The target is an acyl carrier protein from Streptomycetaceae.

Target sequence: MTEQQLTAYLVEFIADILDLPPGEVGTDVPLEYLGVDSATALVLVTCLSEYLRREVRPVEVFDHPSVQELAEHLAGPVSEGAGAA

Starting nanobody, numbered sequentially: QVQLQESGGGLVQAGGSLRLSCAASGNISIVLLMGWYRQAPGKERELVAGINIPNIINYADSVKGRFTISRDNAKNTVYLQMNSLKPEDTAVYYCAVEAFVDILTNRYEMYWGQGTQVTVSS

The two are predicted to dock like this:
Amino acid sequence: MTEQQLTAYLVEFIADILDLPPGEVGTDVPLEYLGVDSATALVLVTCLSEYLRREVRPVEVFDHPSVQELAEHLAGPVSEGAGAA
Amino acid sequence: QVQLQESGGGLVQAGGSLRLSCAASGNISIVLLMGWYRQAPGKERELVAGINIPNIINYADSVKGRFTISRDNAKNTVYLQMNSLKPEDTAVYYCAVEAFVDILTNRYEMYWGQGTQVTVSS
């Protein structure tokens, strides 16, 4: 999954759940400034896990709190999933 | 509790069309999926078409190009336009909605309609 594909997913998700035009979703703005609260973030984690077919944990969203940062993180290698050693 | 009301099923000749509707009502939280499943006698229930947040549409391969799913969020209604119907499309069609019961505990459930019979004669 590319960073570009993940950015598009996150923009569409935020636009859908907050009833905004996708062009109004800033990718470098903190998610809370867009109106994403903790409950919405938990829904996002659930949906991302299903979309990526792997576990995405709430801490991953918390530690990467913009569309740009989160997309970059999710597009990177999943080192913990590569063996959980 | 979510209540689903389906309509639009029936008997049609091969090559014909039907349009299914499903209205969701009750205490509806954030919806993860609205869609249609079907079950023919002696077969497992299978996804026909679904709309997942964020507007991701999926079709079973057997219906691609013939069926179109759409929704009207203002009415909490999902539609299935079924064109070029074949005898193998004969089944009970179930509306399905997957929605959160409790976001904080990450609990969500699938709600089902009572089903509507679609019969396609050759």

All structures and binding changes here are computed predictions, not experimental observations.

## Trial 1

The starting design has no reliable pose, so the contacts of its CDR2 residue I53 are unknown. Is I53→Y predicted to improve binding, or is it a liability?

Result: It improves predicted binding and becomes the current lead. Y53 packs against target F13, I17 and C47, hydrogen-bonds to D16 and makes a backbone hydrogen bond with Y9. Tyrosine probably suits this patch by pairing a broad ring with a polar tip.

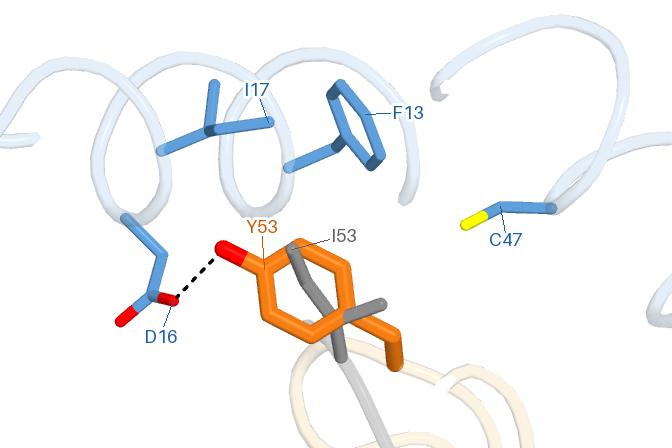
I53→Y beside F13, D16, I17 and C47, with the old side chain gray, the new one orange and target residues blue. Each close-up shows one of several predicted models, with close polar atoms joined by dashes; the text follows the consensus of the predictions, so the two can differ.

## Trial 2

Y108 in CDR3 rests against target T46. Give a verdict on Y108→R: tighter, looser or the same predicted binding?

Result: Much tighter in the model, and this becomes the current lead. R108 still touches T46, while binder E98 no longer sits near the like-charged target E50. Y53 gains packing against target D16, though I30 leaves V43 and N106 loses its hydrogen bond to T46. Positive charge plausibly suits this acidic target.

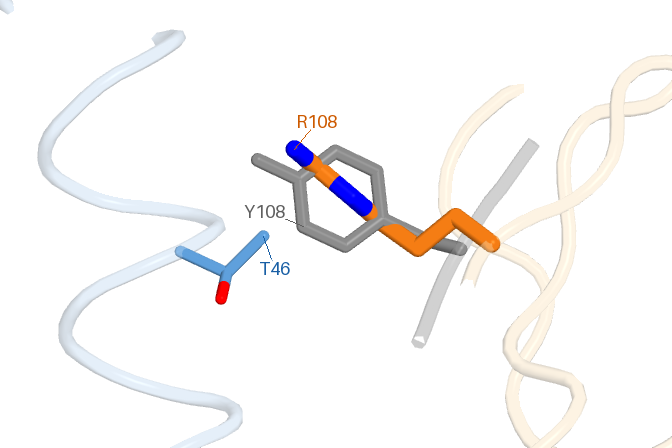
Y108→R with target T46.

## Trial 3

Binder L32 contacts target T46, N52 grazes E50, and F100 lies against V43 and T46. What is the predicted consequence of combining L32→I, N52→Y and F100→I?

Result: Greatly reduced binding, with no dependable pose. Losing the F100 ring may weaken the hydrophobic contact, but the changes cannot be judged separately.

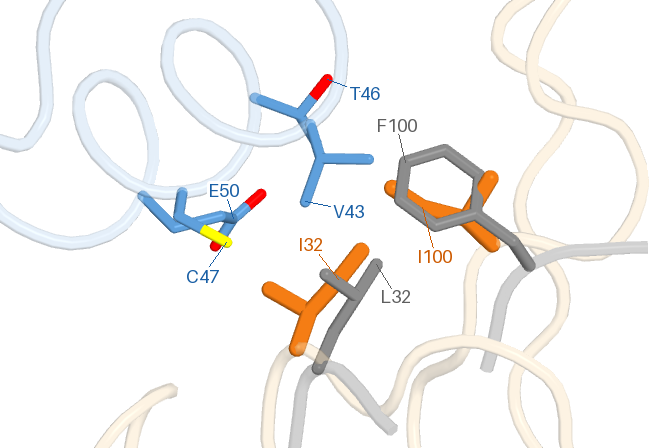
F100→I and L32→I with target V43, T46, C47 and E50.

## Trial 4

Binder L33 has no consistent contact, I56 lies against target Y9 and Y51, and L104 just reaches L42. Do L33→F, I56→V and L104→M together improve predicted binding, or are they a liability?

Result: They improve it, and all three enter the current lead. F33 makes no stable contact, V56 retains both tyrosines, and M104 settles against target A39 and L42, while I30 loses contact with I17. Flexible methionine may fit that nonpolar surface better, though its contribution is not isolated.

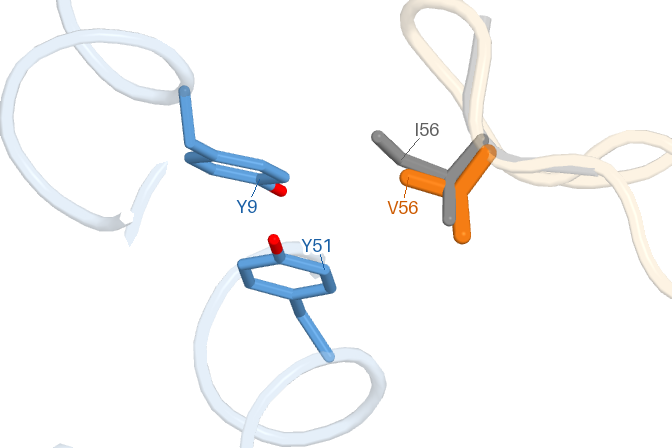
I56→V with target Y9 and Y51.

## Trial 5

In the current lead, I30 in CDR1 again touches target V43. Does the model make I30→D tighter, looser or the same?

Result: Much looser, and the pose becomes uncertain. A carboxylate is probably costly to bury against valine, especially on an acidic target.

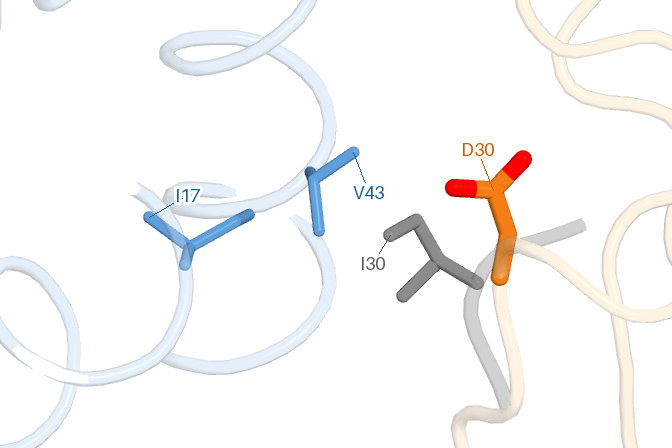
I30→D near target I17 and V43, with the variant overlaid on the earlier pose.

## Trial 6

Binder L32 meets target T46, N106 brushes it, and N58 has no regular partner. Summarise the predicted effect of L32→I, N58→D and N106→V together.

Result: Sharply reduced binding. I32 shifts to target C47, D58 forms a salt bridge with target R53, and V106 touches L42. Despite further gains nearby, binder M104 loses A39 and L42, and Y53 loses I17. The new contacts may come at the expense of better ones.

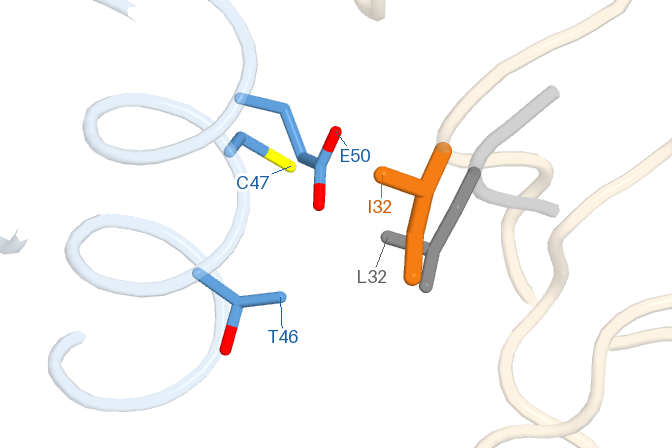
L32→I with target T46, C47 and E50.

## Trial 7

Binder N52 skims target E50, I57 has no lasting contact, and F100 covers V43 and T46. Would N52→Y, I57→L and F100→I be expected to help binding or hinder it?

Result: They hinder predicted binding severely, leaving no reliable pose. Sharing N52→Y and F100→I with trial 3 casts suspicion on that pair without singling out either.

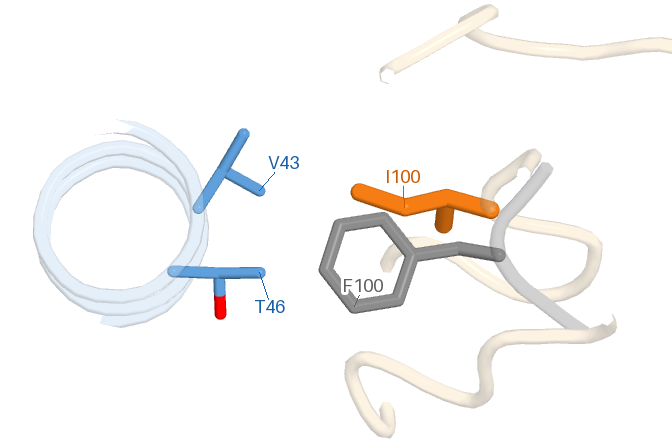
F100→I with target V43 and T46.

## Trial 8

N52 in CDR2 lies at the edge of contact with target E50. Is predicted binding with N52→D alone tighter, looser or the same?

Result: Looser. D52 has no consistent target contact, and binder L32 loses T46. Aspartate is about the size of asparagine, so repulsion from E50 is the likely cause.

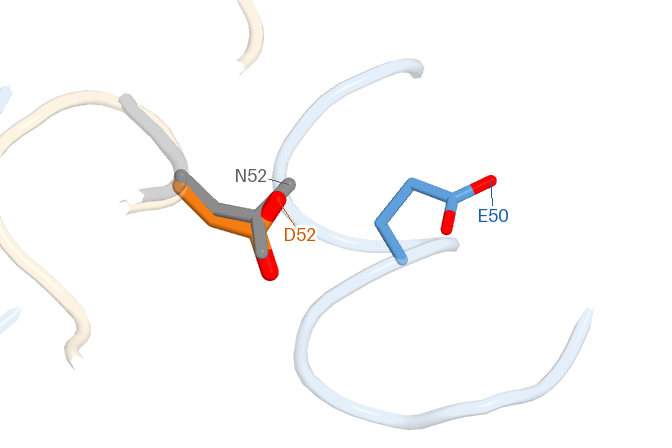
N52→D with target E50.

## Trial 9

Binder F100 sits on target V43 and T46, while N52 and N106 lightly touch E50 and T46, respectively. What does the model predict for N52→Y, F100→I and N106→V together?

Result: Greatly reduced binding, without a settled pose. The recurring N52→Y and F100→I pair fares badly whichever change accompanies it, perhaps through crowding at 52 or lost packing at 100.

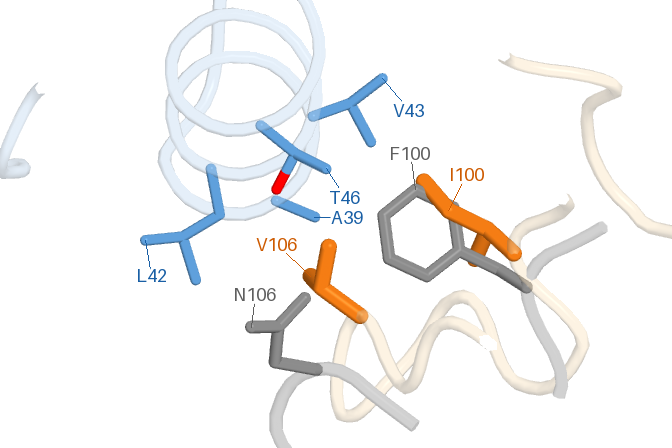
N106→V and F100→I with target A39, L42, V43 and T46.

## Trial 10

Binder R108 lies against target T46. Does R108→F improve predicted binding, or is it a liability?

Result: It is a major predicted liability. F108 still touches T46, and Y53 gains a backbone hydrogen bond with target Y9, but binder E98 is again close to target E50. Both aromatic residues tried at 108 show this repulsive pairing, suggesting that arginine helps through charge more than packing.

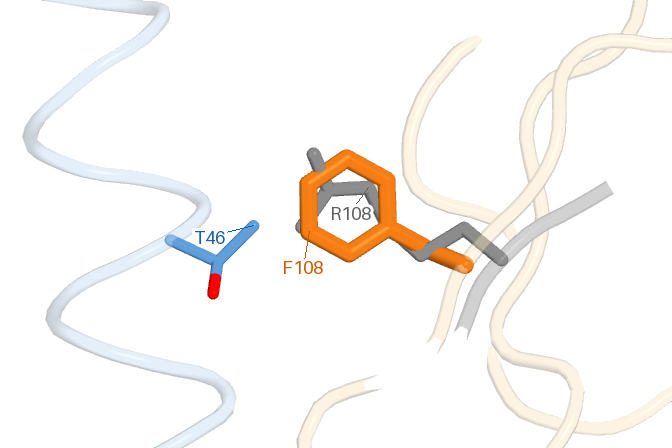
R108→F with target T46.

## Trial 11

Binder Y53 packs against target F13, D16, I17 and C47, hydrogen-bonding to D16 and the I17 backbone. Give a verdict on Y53→L: tighter, looser or the same in the model?

Result: Much looser. L53 keeps the packing partners but loses the hydrogen bonds. Binder V56 also leaves target Y9 and Y51, and L32 leaves T46. New contacts, including a salt bridge from binder R71 to target D16, do not compensate. Hydrophobicity alone seems insufficient here.

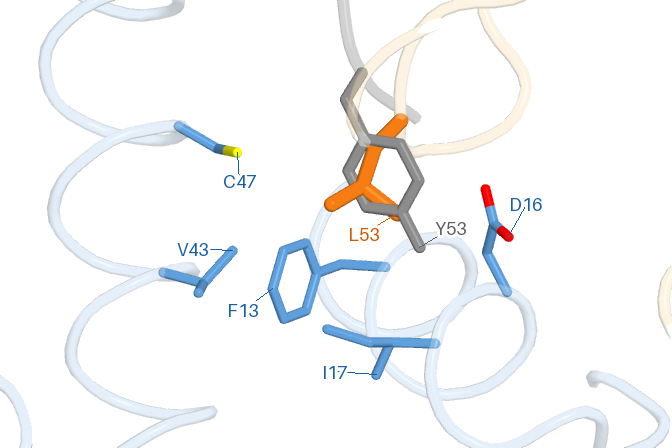
Y53→L with target F13, D16, I17, V43 and C47.

## Trial 12

N106 in CDR3 makes only glancing contact with target T46. Summarise the predicted consequence of N106→D.

Result: Essentially unaltered binding, so the current lead keeps N106. D106 touches T46 just as lightly. This position is probably peripheral enough to tolerate a negative charge.

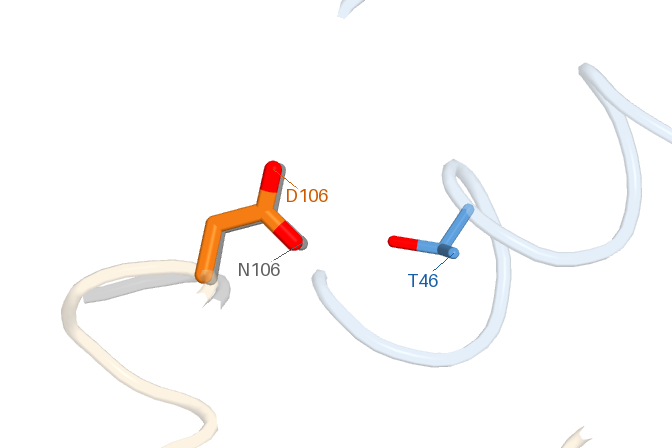
N106→D with target T46.

## Trial 13

Binder I30 touches target V43, L32 touches T46, and N52 grazes E50. Are I30→P, L32→P and N52→E together predicted to be an improvement or a liability?

Result: A severe liability, with no trustworthy pose. The prolines could distort CDR1, and glutamate could repel E50, but their effects cannot be separated.

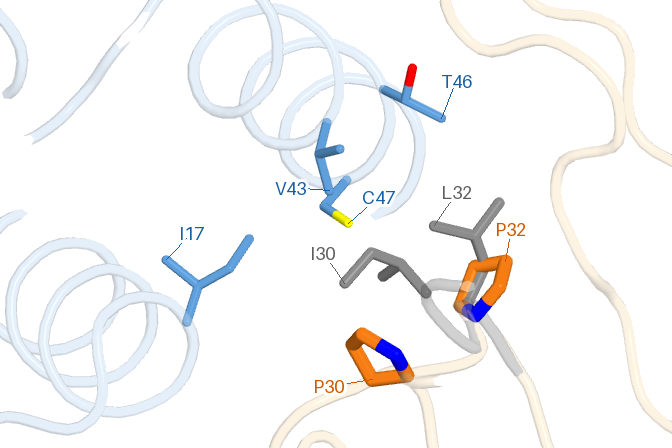
I30→P and L32→P near target I17, V43, T46 and C47, with the variant overlaid on the earlier pose.

## Trial 14

Binder Y53 occupies the target's F13, D16, I17 and C47 patch, P54 meets Y9, E12 and F13, and I103 meets A39 and V43. With Y53→D, P54→L and I103→L, is predicted binding tighter, looser or the same?

Result: Far looser, and the model finds no dependable pose. Replacing the ring with a negative charge near target D16 is one plausible cause, though either other change could contribute.

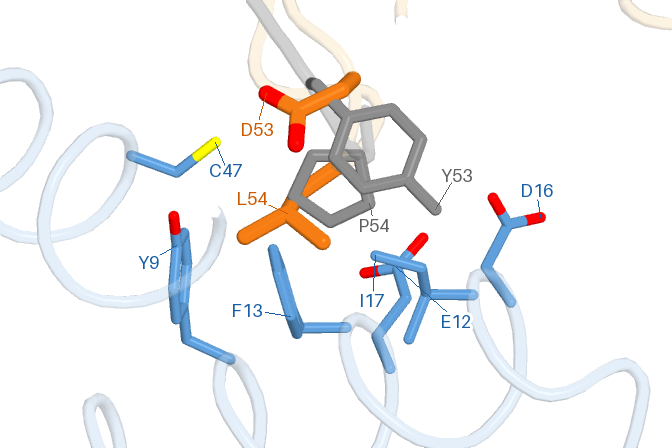
Y53→D and P54→L near target Y9, E12, F13, D16, I17 and C47, with the variant overlaid on the earlier pose.

## Trial 15

Binder Y53 both packs against the target's F13 patch and hydrogen-bonds to D16 and I17. What is the predicted consequence of Y53→V?

Result: Greatly reduced binding. V53 touches target F13, D16 and I17 but loses C47 and the hydrogen bonds. As with leucine, binder V56 and L32 lose their contacts while N55 and R71 engage target D16. Tyrosine's reach and hydroxyl probably help position the whole loop.

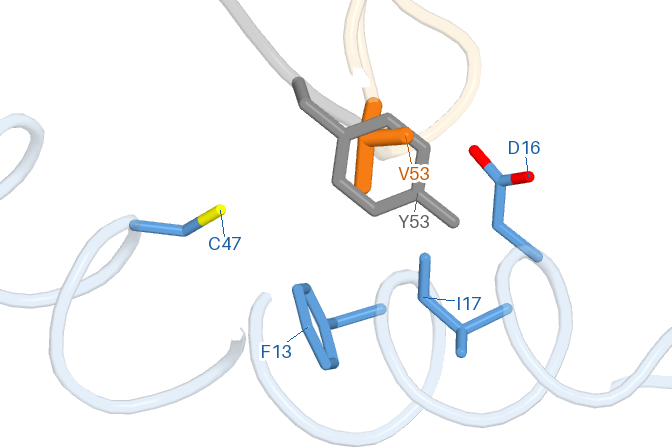
Y53→V with target F13, D16, I17 and C47.

## Trial 16

P54 in CDR2 nestles against target Y9, E12 and F13. Does P54→H improve predicted binding, or is it a liability?

Result: It is a serious predicted liability, and no reliable pose remains. Histidine is larger and more polar, and may sacrifice both proline's snug fit and its restraint on the loop.

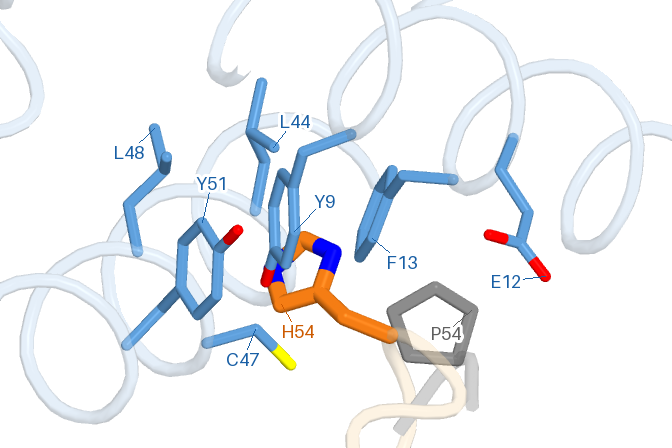
P54→H near target Y9, E12, F13, L44, C47, L48 and Y51, with the variant overlaid on the earlier pose.

## What the predictions favor

The best design comes from trial 4 and carries L33→F, I53→Y, I56→V, L104→M and Y108→R. It has a confidently modelled interface and far better predicted binding than the start.

Final sequence: QVQLQESGGGLVQAGGSLRLSCAASGNISIVLFMGWYRQAPGKERELVAGINYPNVINYADSVKGRFTISRDNAKNTVYLQMNSLKPEDTAVYYCAVEAFVDIMTNRREMYWGQGTQVTVSS

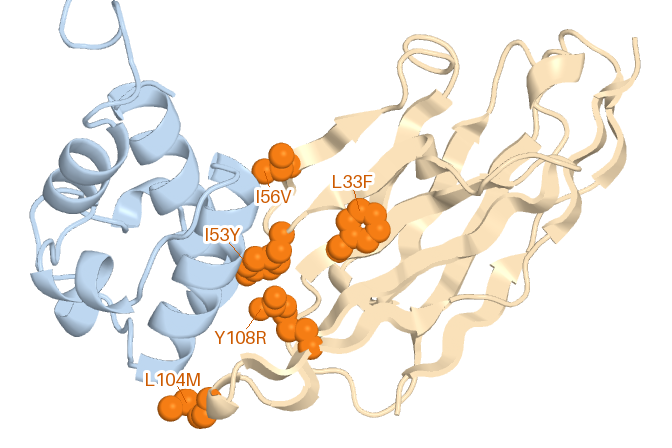
The final complex, with the target pale blue, the binder pale orange and side chains that differ from the start as orange spheres.

The predictions favor a largely hydrophobic binder face on the target's helices. In CDR2, they favor tyrosine at 53, packing against target F13, I17 and C47 while hydrogen-bonding to D16 and the I17 backbone. Beside it, proline at 54 and a compact nonpolar residue at 56 cover target Y9, E12, F13 and Y51.

Nonpolar binder residues I30, L32, F100, I103 and M104 cover target A39, L42, V43 and T46, although most are never changed alone. At 108, arginine is strongly preferred over the aromatics tried, probably for its charge.

The predictions argue against aliphatic residues at 53, histidine at 54, aspartate at 30 or 52, and combining N52→Y with F100→I. Negative charge appears tolerable at the fringe, as at 106, but best avoided against target V43 or near E50.